Side-chain changes in a minibinder against a Rhodobacterales sulfite reductase

This site on sulfite reductase from Rhodobacterales posed a problem of mixed chemistry. Aliphatic and aromatic side chains lay among charged residues and open stretches of loop backbone, so a binder had to cover nonpolar surface while compensating the polar groups it shielded from water.

Target sequence: MPRRFTPKVVTANDLLLGDVVWQTADNSWTRNISEAEYLDDEDTANARLSQAESQQSVIVGAYLADAKLGDNGPEPTHFREEFRVSGPSTYANAQQAEASNV

Starting minibinder, 83 residues: SELRRRRFRALLRAAGNIKGELAFDGDEEVQRRFLEVVERLAEVSERARREAIRILREALNIVDDEQFRRQIRSHIRAYEALQ

The two are predicted to dock like this:
């Protein structure tokens, strides 16, 4: 079957707390997927991923996740990506792990 | 040091989260990301390498892909040889 490009966001885990983060258009990292850069061009998406992969001092595990454009910005399209966005284990678990002296 | 301790906790958290993703959809991209994060964790310290081994062993209880399982065992053996 031919592979088709679908719109993406660049996402990773940060090295501050291990949280899920998304790449913004200005090369920063946000914990809010609605602020992520929406990538609907394959060459642009690959270039943005390569740029994220060069930021190994601030993030790990960067990849292109499927996204759709909602009324307020990018939104997840799969249950795995939806779980990453809204799962109880993202910010709250990171803060709890810090408090527990891991 | 504080930086090393922070890196350890963040990488440990990230590796655990991606291990959870293996249970939902363990395609080649998730497999690559899991190994990438575990490799970064194992580089932090001897303690972090021991945690990397534990996480790799836990992943063997989750994943069924034999090629990926062989990769996991290979990493475990390499890390154990450094202990």
């Amino acid at each position: 079957m031919p592979r088709r490009f679908t719109p993406k966001v660049v996402t990773a885990n940060d090295l501050l707390l291990g949280d899920v983060v998304w790449q913004t258009a200005d090369n920063s990292w946000t914990r809010n997927i609605s602020e992520a850069e929406y990538l609907d061009d394959e060459d642009t998406a690959n270039a943005r991923l390569s740029q994220a992969e060069s930021q190994q001092s601030v993030i790990v595990g960067a990849y292109l996740a499927d996204a759709k454009l909602g009324d307020n910005g990018p939104e997840p399209t799969h249950f795995r990506e939806e779980f990453r966005v809204s799962g109880p284990s993202t910010y709250a678990n990171a803060q709890q792990a810090e408090a527990s002296n891991v | 040091s504080e930086l090393r301790r922070r890196r350890f906790r963040a990488l440990l958290r990230a590796a655990g989260n991606i291990k959870g993703e293996l249970a939902f959809d363990g395609d080649e991209e998730v497999q690559r990301r899991f190994l990438e994060v575990v490799e970064r964790l194992a580089e932090v310290s001897e303690r972090a390498r021991r945690e990397a081994i534990r996480i790799l062993r836990e992943a063997l209880n989750i994943v069924d892909d034999e090629q990926f399982r062989r990769q996991i065992r290979s990493h475990i053996r390499a890390y154990e040889a450094l202990q």

All structures were modeled, and the effects on binding were computed estimates that have not been tested by experiment.

In the starting model, the binder's first helix ran from the target loop carrying L15 and L17 toward target F79, R80 and R84, while its second helix lay along target V60, G61 and Y63. Each candidate was made from the best design so far, called the template, and compared with it. All changes refer to binder positions.

The first candidate combined R13K, E36G and R47F, and the predicted effect was strongly negative. In the template, binder R13 formed a salt bridge with target D19 and hydrogen bonds to the backbone of target S89 and T90, while binder E36 bonded to the backbone of target G61. Binder R47 had no consistent partner. The candidate could not be placed reliably on the target, and no single change could be blamed.

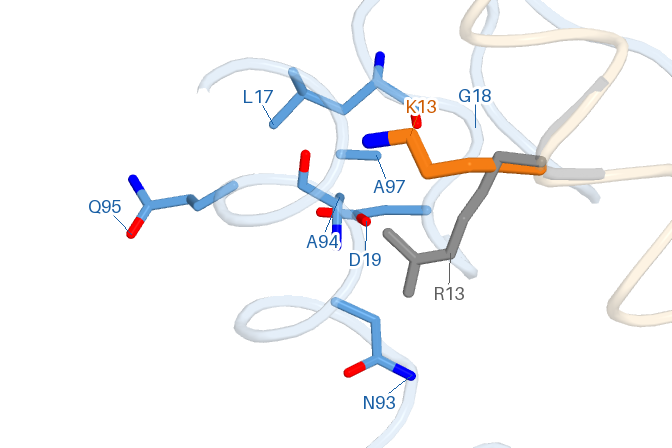
R13K, overlaid on the template's pose near target G18, D19 and A94, with the old side chain gray, the new one orange and target residues blue. The close-ups each come from a single predicted structure, whose polar contacts are dashed; a bond that most other predictions lack is treated as absent in the text.

R6Y with E29L was expected to reduce affinity. Binder R6 had rested against target L16, which the tyrosine only grazed, whereas leucine at position 29 preserved the contact with target Y63. Looser packing at position 6 was a possible cause, although the two changes were not separated.

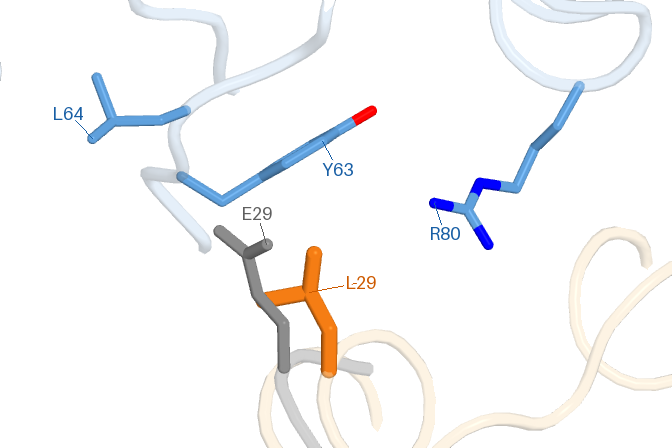
E29L beside target Y63, L64 and R80.

E29R alone was predicted to be severely damaging. The glutamate had lain against target Y63, and with arginine no dependable binding arrangement emerged. Binder R33 already sat close to target R80 and R84, so another positive charge in this region may have added repulsion.

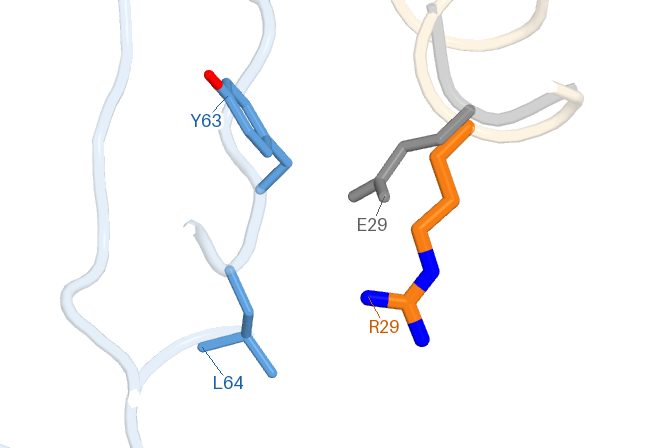
E29R with target Y63 and L64.

R32D was predicted to be tolerated, without a clear gain, and was not retained. The arginine had only brushed target A62 and Y63, and the aspartate found no regular partner. Some contacts shifted along the first helix, but the indifference to charge reversal suggested a peripheral position.

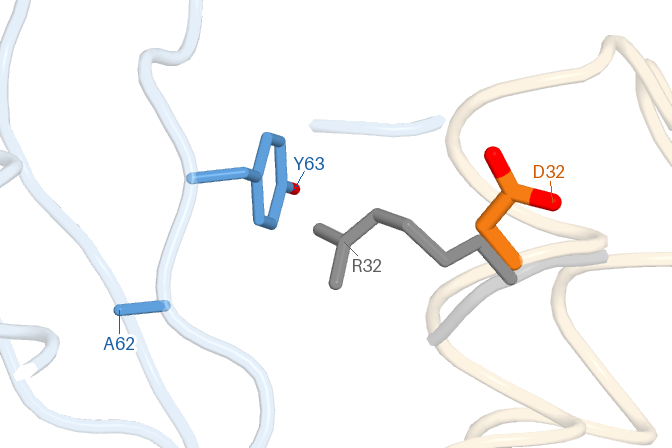
R32D near target A62 and Y63.

The V30F candidate was inferior by the score. Valine in the second helix had touched target R80, and phenylalanine reached target Y63 as well. However, binder R7 lost its packing against target L15, and binder R13 lost its salt bridge to target D19. The ring may have made room for itself by shifting the binder.

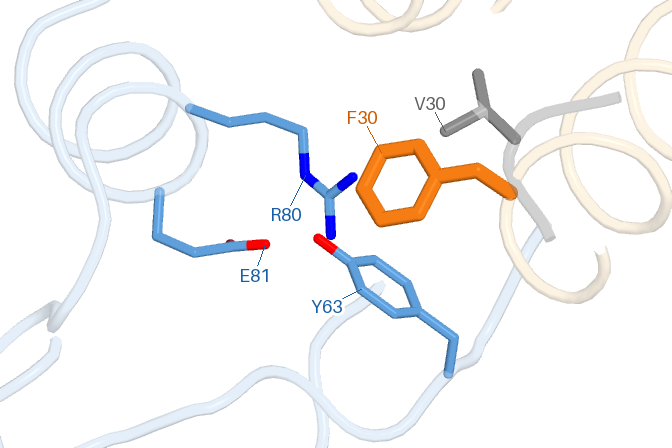
V30F among target Y63, R80 and E81.

V30W was expected to reduce affinity sharply. The valine's contact with target R80 gave way to a complex too uncertain to interpret. Together with the phenylalanine result, this suggested a confined space in which the penalty grew with side-chain size.

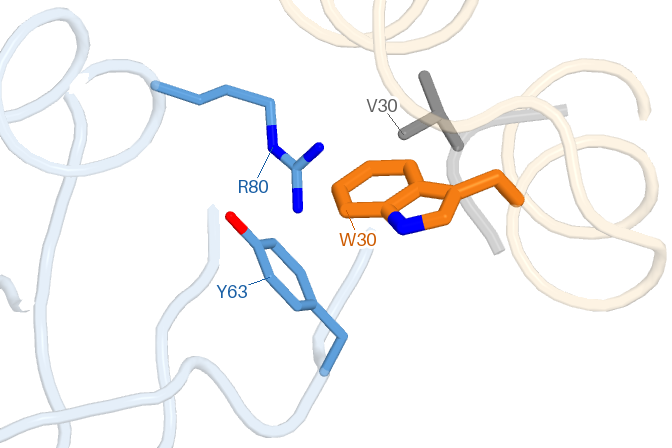
V30W next to target Y63 and R80.

For A10H, the predicted effect was strongly negative. The alanine methyl group on the first helix had nestled against target L15 and L17, and the histidine candidate had no well-defined placement. A larger, more polar ring probably could not be accommodated against these leucines.

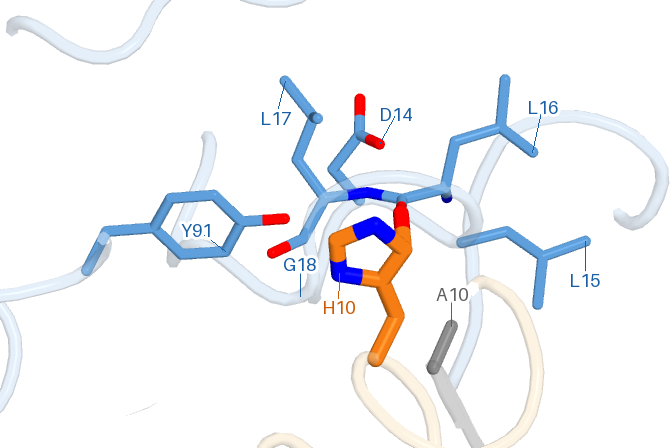
A10H at the target segment from D14 to G18, with target Y91.

R13Q, F24I and E29Q together were predicted to be advantageous, and this candidate became the template. Binder Q13 lay against target L17 and G18, giving up the arginine's salt bridge and backbone hydrogen bonds. Binder I24 contacted target F79, R80 and F83, where phenylalanine had reached only F79, and binder Q29 stayed on target Y63. A closer fit of the branched isoleucine to the target helix was a plausible explanation, but the gain could not be assigned to one change.

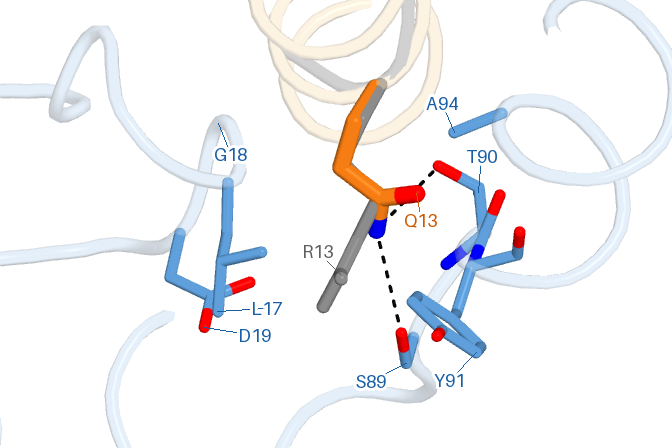
R13Q, with the earlier binder overlaid on the new pose, near target L17, G18, D19 and S89.

On this template, E36H was predicted to be harmful. Glutamate had packed against target V60 and formed a hydrogen bond with the backbone of target G61, while histidine made only glancing contact with either. A carboxylate is a good acceptor for a backbone NH, and the ring apparently could not take over that role.

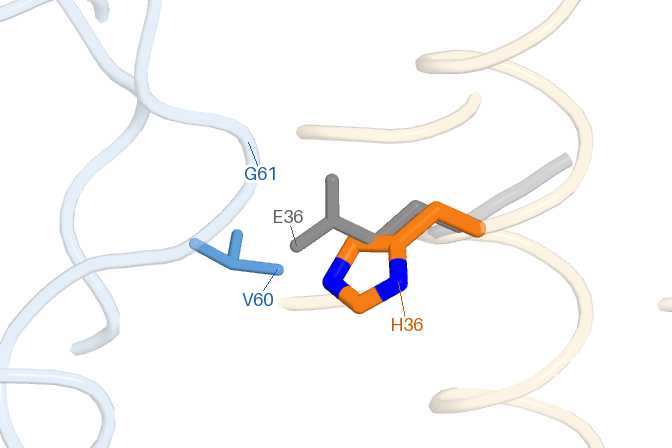
E36H opposite target V60 and G61.

The pairing of D27A and E36D was far inferior by the score. Alanine removed a salt bridge between the binder's loop and target R80. Aspartate at position 36 kept the negative charge but lost the contacts with target V60 and G61, presumably because it was one methylene shorter. Either loss could have contributed.

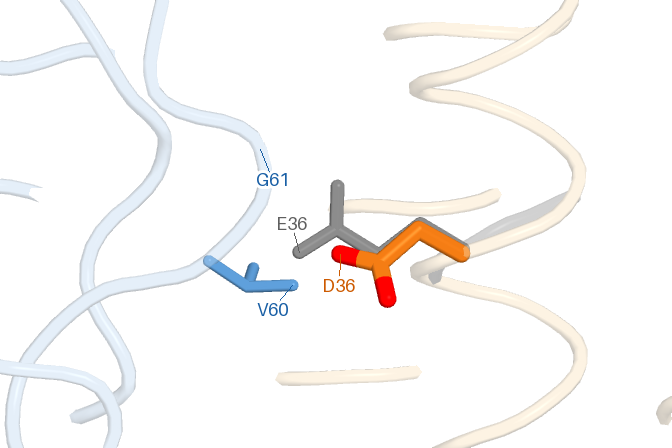
E36D with target V60 and G61.

F8Y, D27Y and E36R were jointly expected to reduce affinity greatly. In the template, binder F8 touched target A97 and V102, binder D27 paired with target R80, and binder E36 bonded to target G61. No trustworthy geometry was obtained for the candidate. The removal of both carboxylates offered one explanation, though a cost at position 8 could not be excluded.

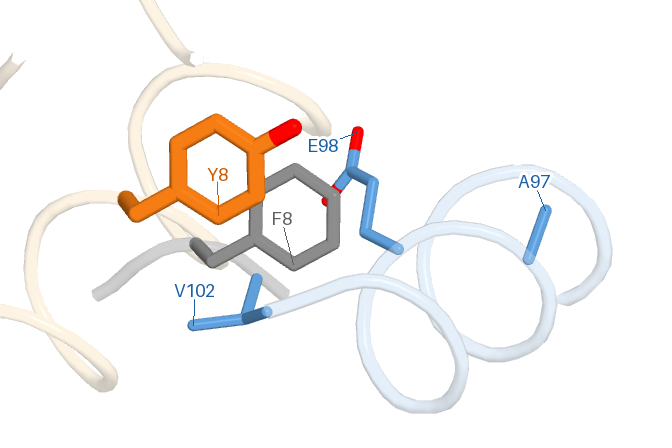
F8Y near target A97, E98 and V102.

N17Q was expected to enhance affinity and was carried forward. Asparagine had formed a hydrogen bond with the backbone of target G18. Glutamine instead bonded to target N13 and R84 and lay against target V20. As this was the only change, the extra methylene seemed to help by carrying the same amide group farther toward the target.

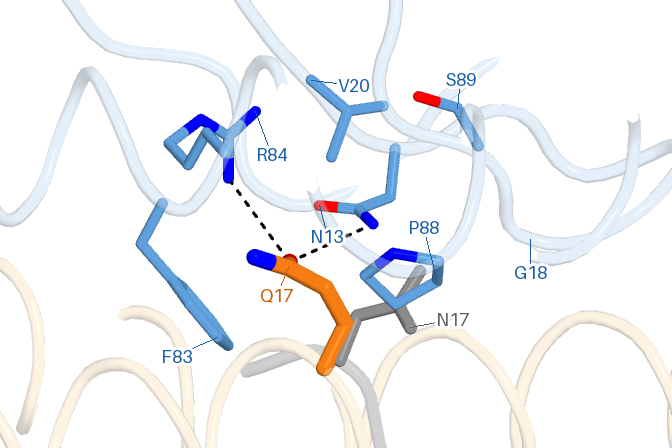
N17Q among target N13, G18, V20 and R84.

The predicted effect of A15L with G16R was positive, and both entered the template. Neither original residue had a persistent target contact; the new leucine also had none, and the arginine only skimmed target P88 and S89. Elsewhere, binder R9 gained a salt bridge with target E98 and binder Q13 gained hydrogen bonds to target P88 and S89, while binder Q17 lost its bonds to target N13 and R84. Direct contacts of the changed residues did not explain the gain. Replacing a flexible glycine may have steadied the first helix, but that change was not examined alone.

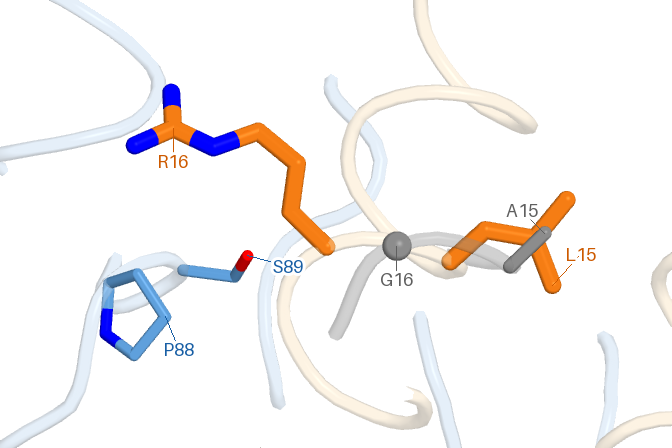
G16R and A15L with target P88 and S89.

Q17L was predicted to be damaging. In the updated template, the glutamine packed against target V20, F83, R84 and S89 and bonded to the backbone of F83 and S89. Leucine, whose side chain cannot form hydrogen bonds, made only marginal contacts, and binder R9 and Q13 lost their recently gained interactions. The position appeared to need polarity as well as reach.

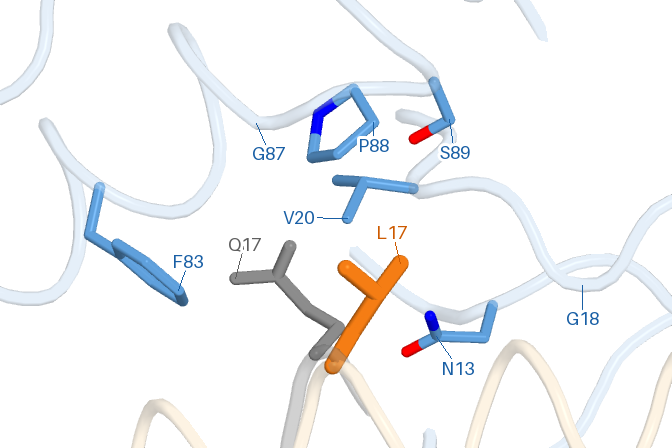
Q17L surrounded by target V20, F83, P88 and S89.

L11V was predicted to be very harmful. Leucine had packed against target L15, which the shorter valine scarcely reached, and binder Q13 and Q17 also lost contacts farther along the helix. Reduced reach and the lower helix propensity of valine may both have contributed to the large cost of this small change.

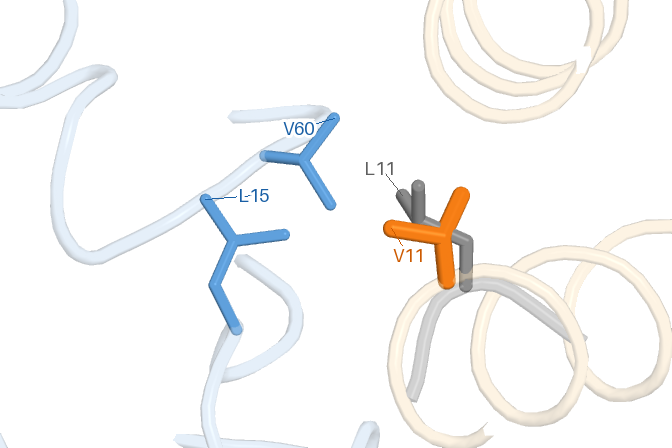
L11V beside target L15 and V60.

The I24D candidate was much inferior by the score. Isoleucine had covered target F79, R80 and F83, whereas the aspartate candidate settled into no credible complex. Although an acid might in principle pair with target R80, the cost of stripping water from a charge beside two phenyl rings probably dominated.

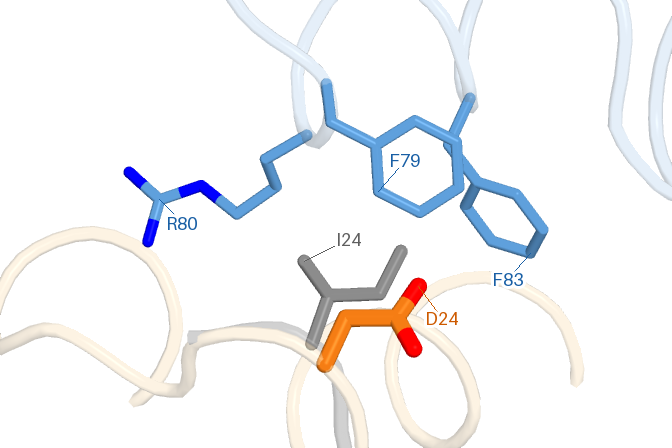
I24D, overlaid on the template's pose, at target F79, R80 and F83.

Q13R and Q29E, which restored two starting residues, were expected to reduce affinity. Each formed a salt bridge, binder R13 with target E98 and binder E29 with target R80. However, position 13 lost its hydrogen bond to the backbone of target P88, and binder Q17 lost its bonds to the backbone of target F83 and S89. The new ion pairs apparently did not compensate for this disturbed network, although the share of each reversion remained unknown.

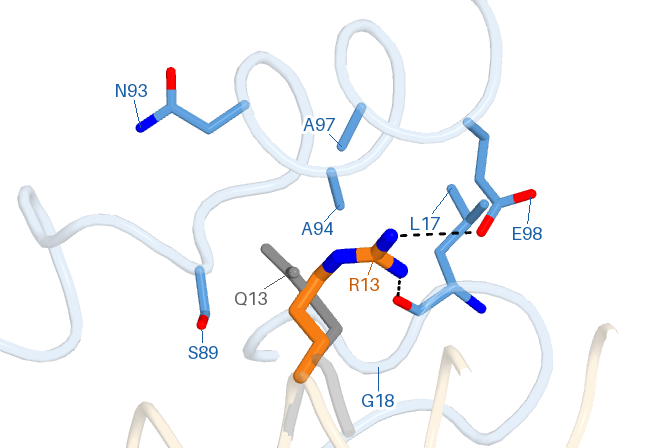
Q13R near target L17, S89, A94 and E98.

The combination of R9E, A10V and E36D had a strongly negative predicted effect. Charge reversal at position 9 removed the salt bridge to target E98 and the contact with target N101, and aspartate at position 36 again failed to bond to target G61. Valine at position 10 maintained contact with target L15 and L17. The polar losses were likely contributors, but crowding by valine could not be ruled out.

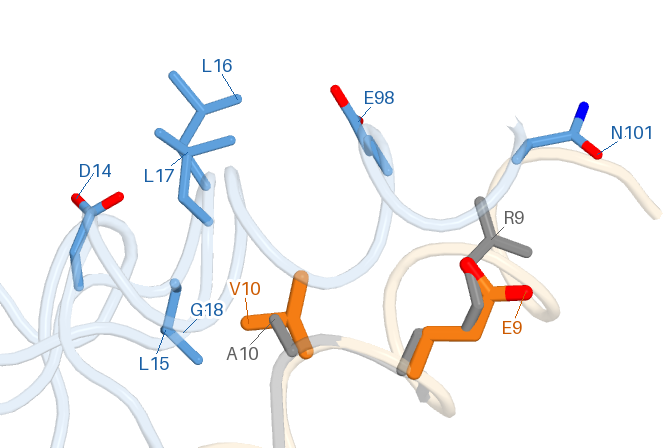
A10V and R9E with target L15, L17, E98 and N101.

The best design overall was the template carrying R13Q, A15L, G16R, N17Q, F24I and E29Q. It was far superior to the starting design by the score, and its interface was predicted with confidence.

Final sequence: SELRRRRFRALLQALRQIKGELAIDGDEQVQRRFLEVVERLAEVSERARREAIRILREALNIVDDEQFRRQIRSHIRAYEALQ

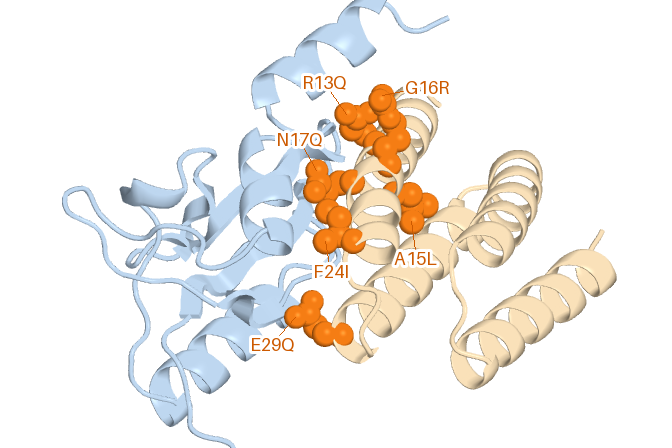
The whole final complex, with the target pale blue, the binder pale orange and the side chains that differ from the start shown as orange spheres.

Taken together, the predictions favored a first helix with well-fitted nonpolar side chains on either side of a polar center. Target L15 and L17 were best served by a small alanine at binder position 10 and a full-length leucine at 11, and target F79 and F83 by a hydrophobic residue such as isoleucine at 24. Between these patches, glutamine was preferred at binder position 17 and, on evidence from combined changes, at 13, with both amides bonding to the target backbone. Leucine at 15 and arginine at 16 were favored as a pair despite little direct contact.

Around this core, the favored model used binder E36 to reach the backbone of target G61, binder Q29 against target Y63, binder D25 and D27 to pair with target R80, and binder R9 to pair with target E98. On the binder, the predictions argued against bulky rings at positions 10 and 30, a shortened side chain at 11 or 36, histidine at 36, a nonpolar replacement at 17, an acid at 24 and a positive charge at 29.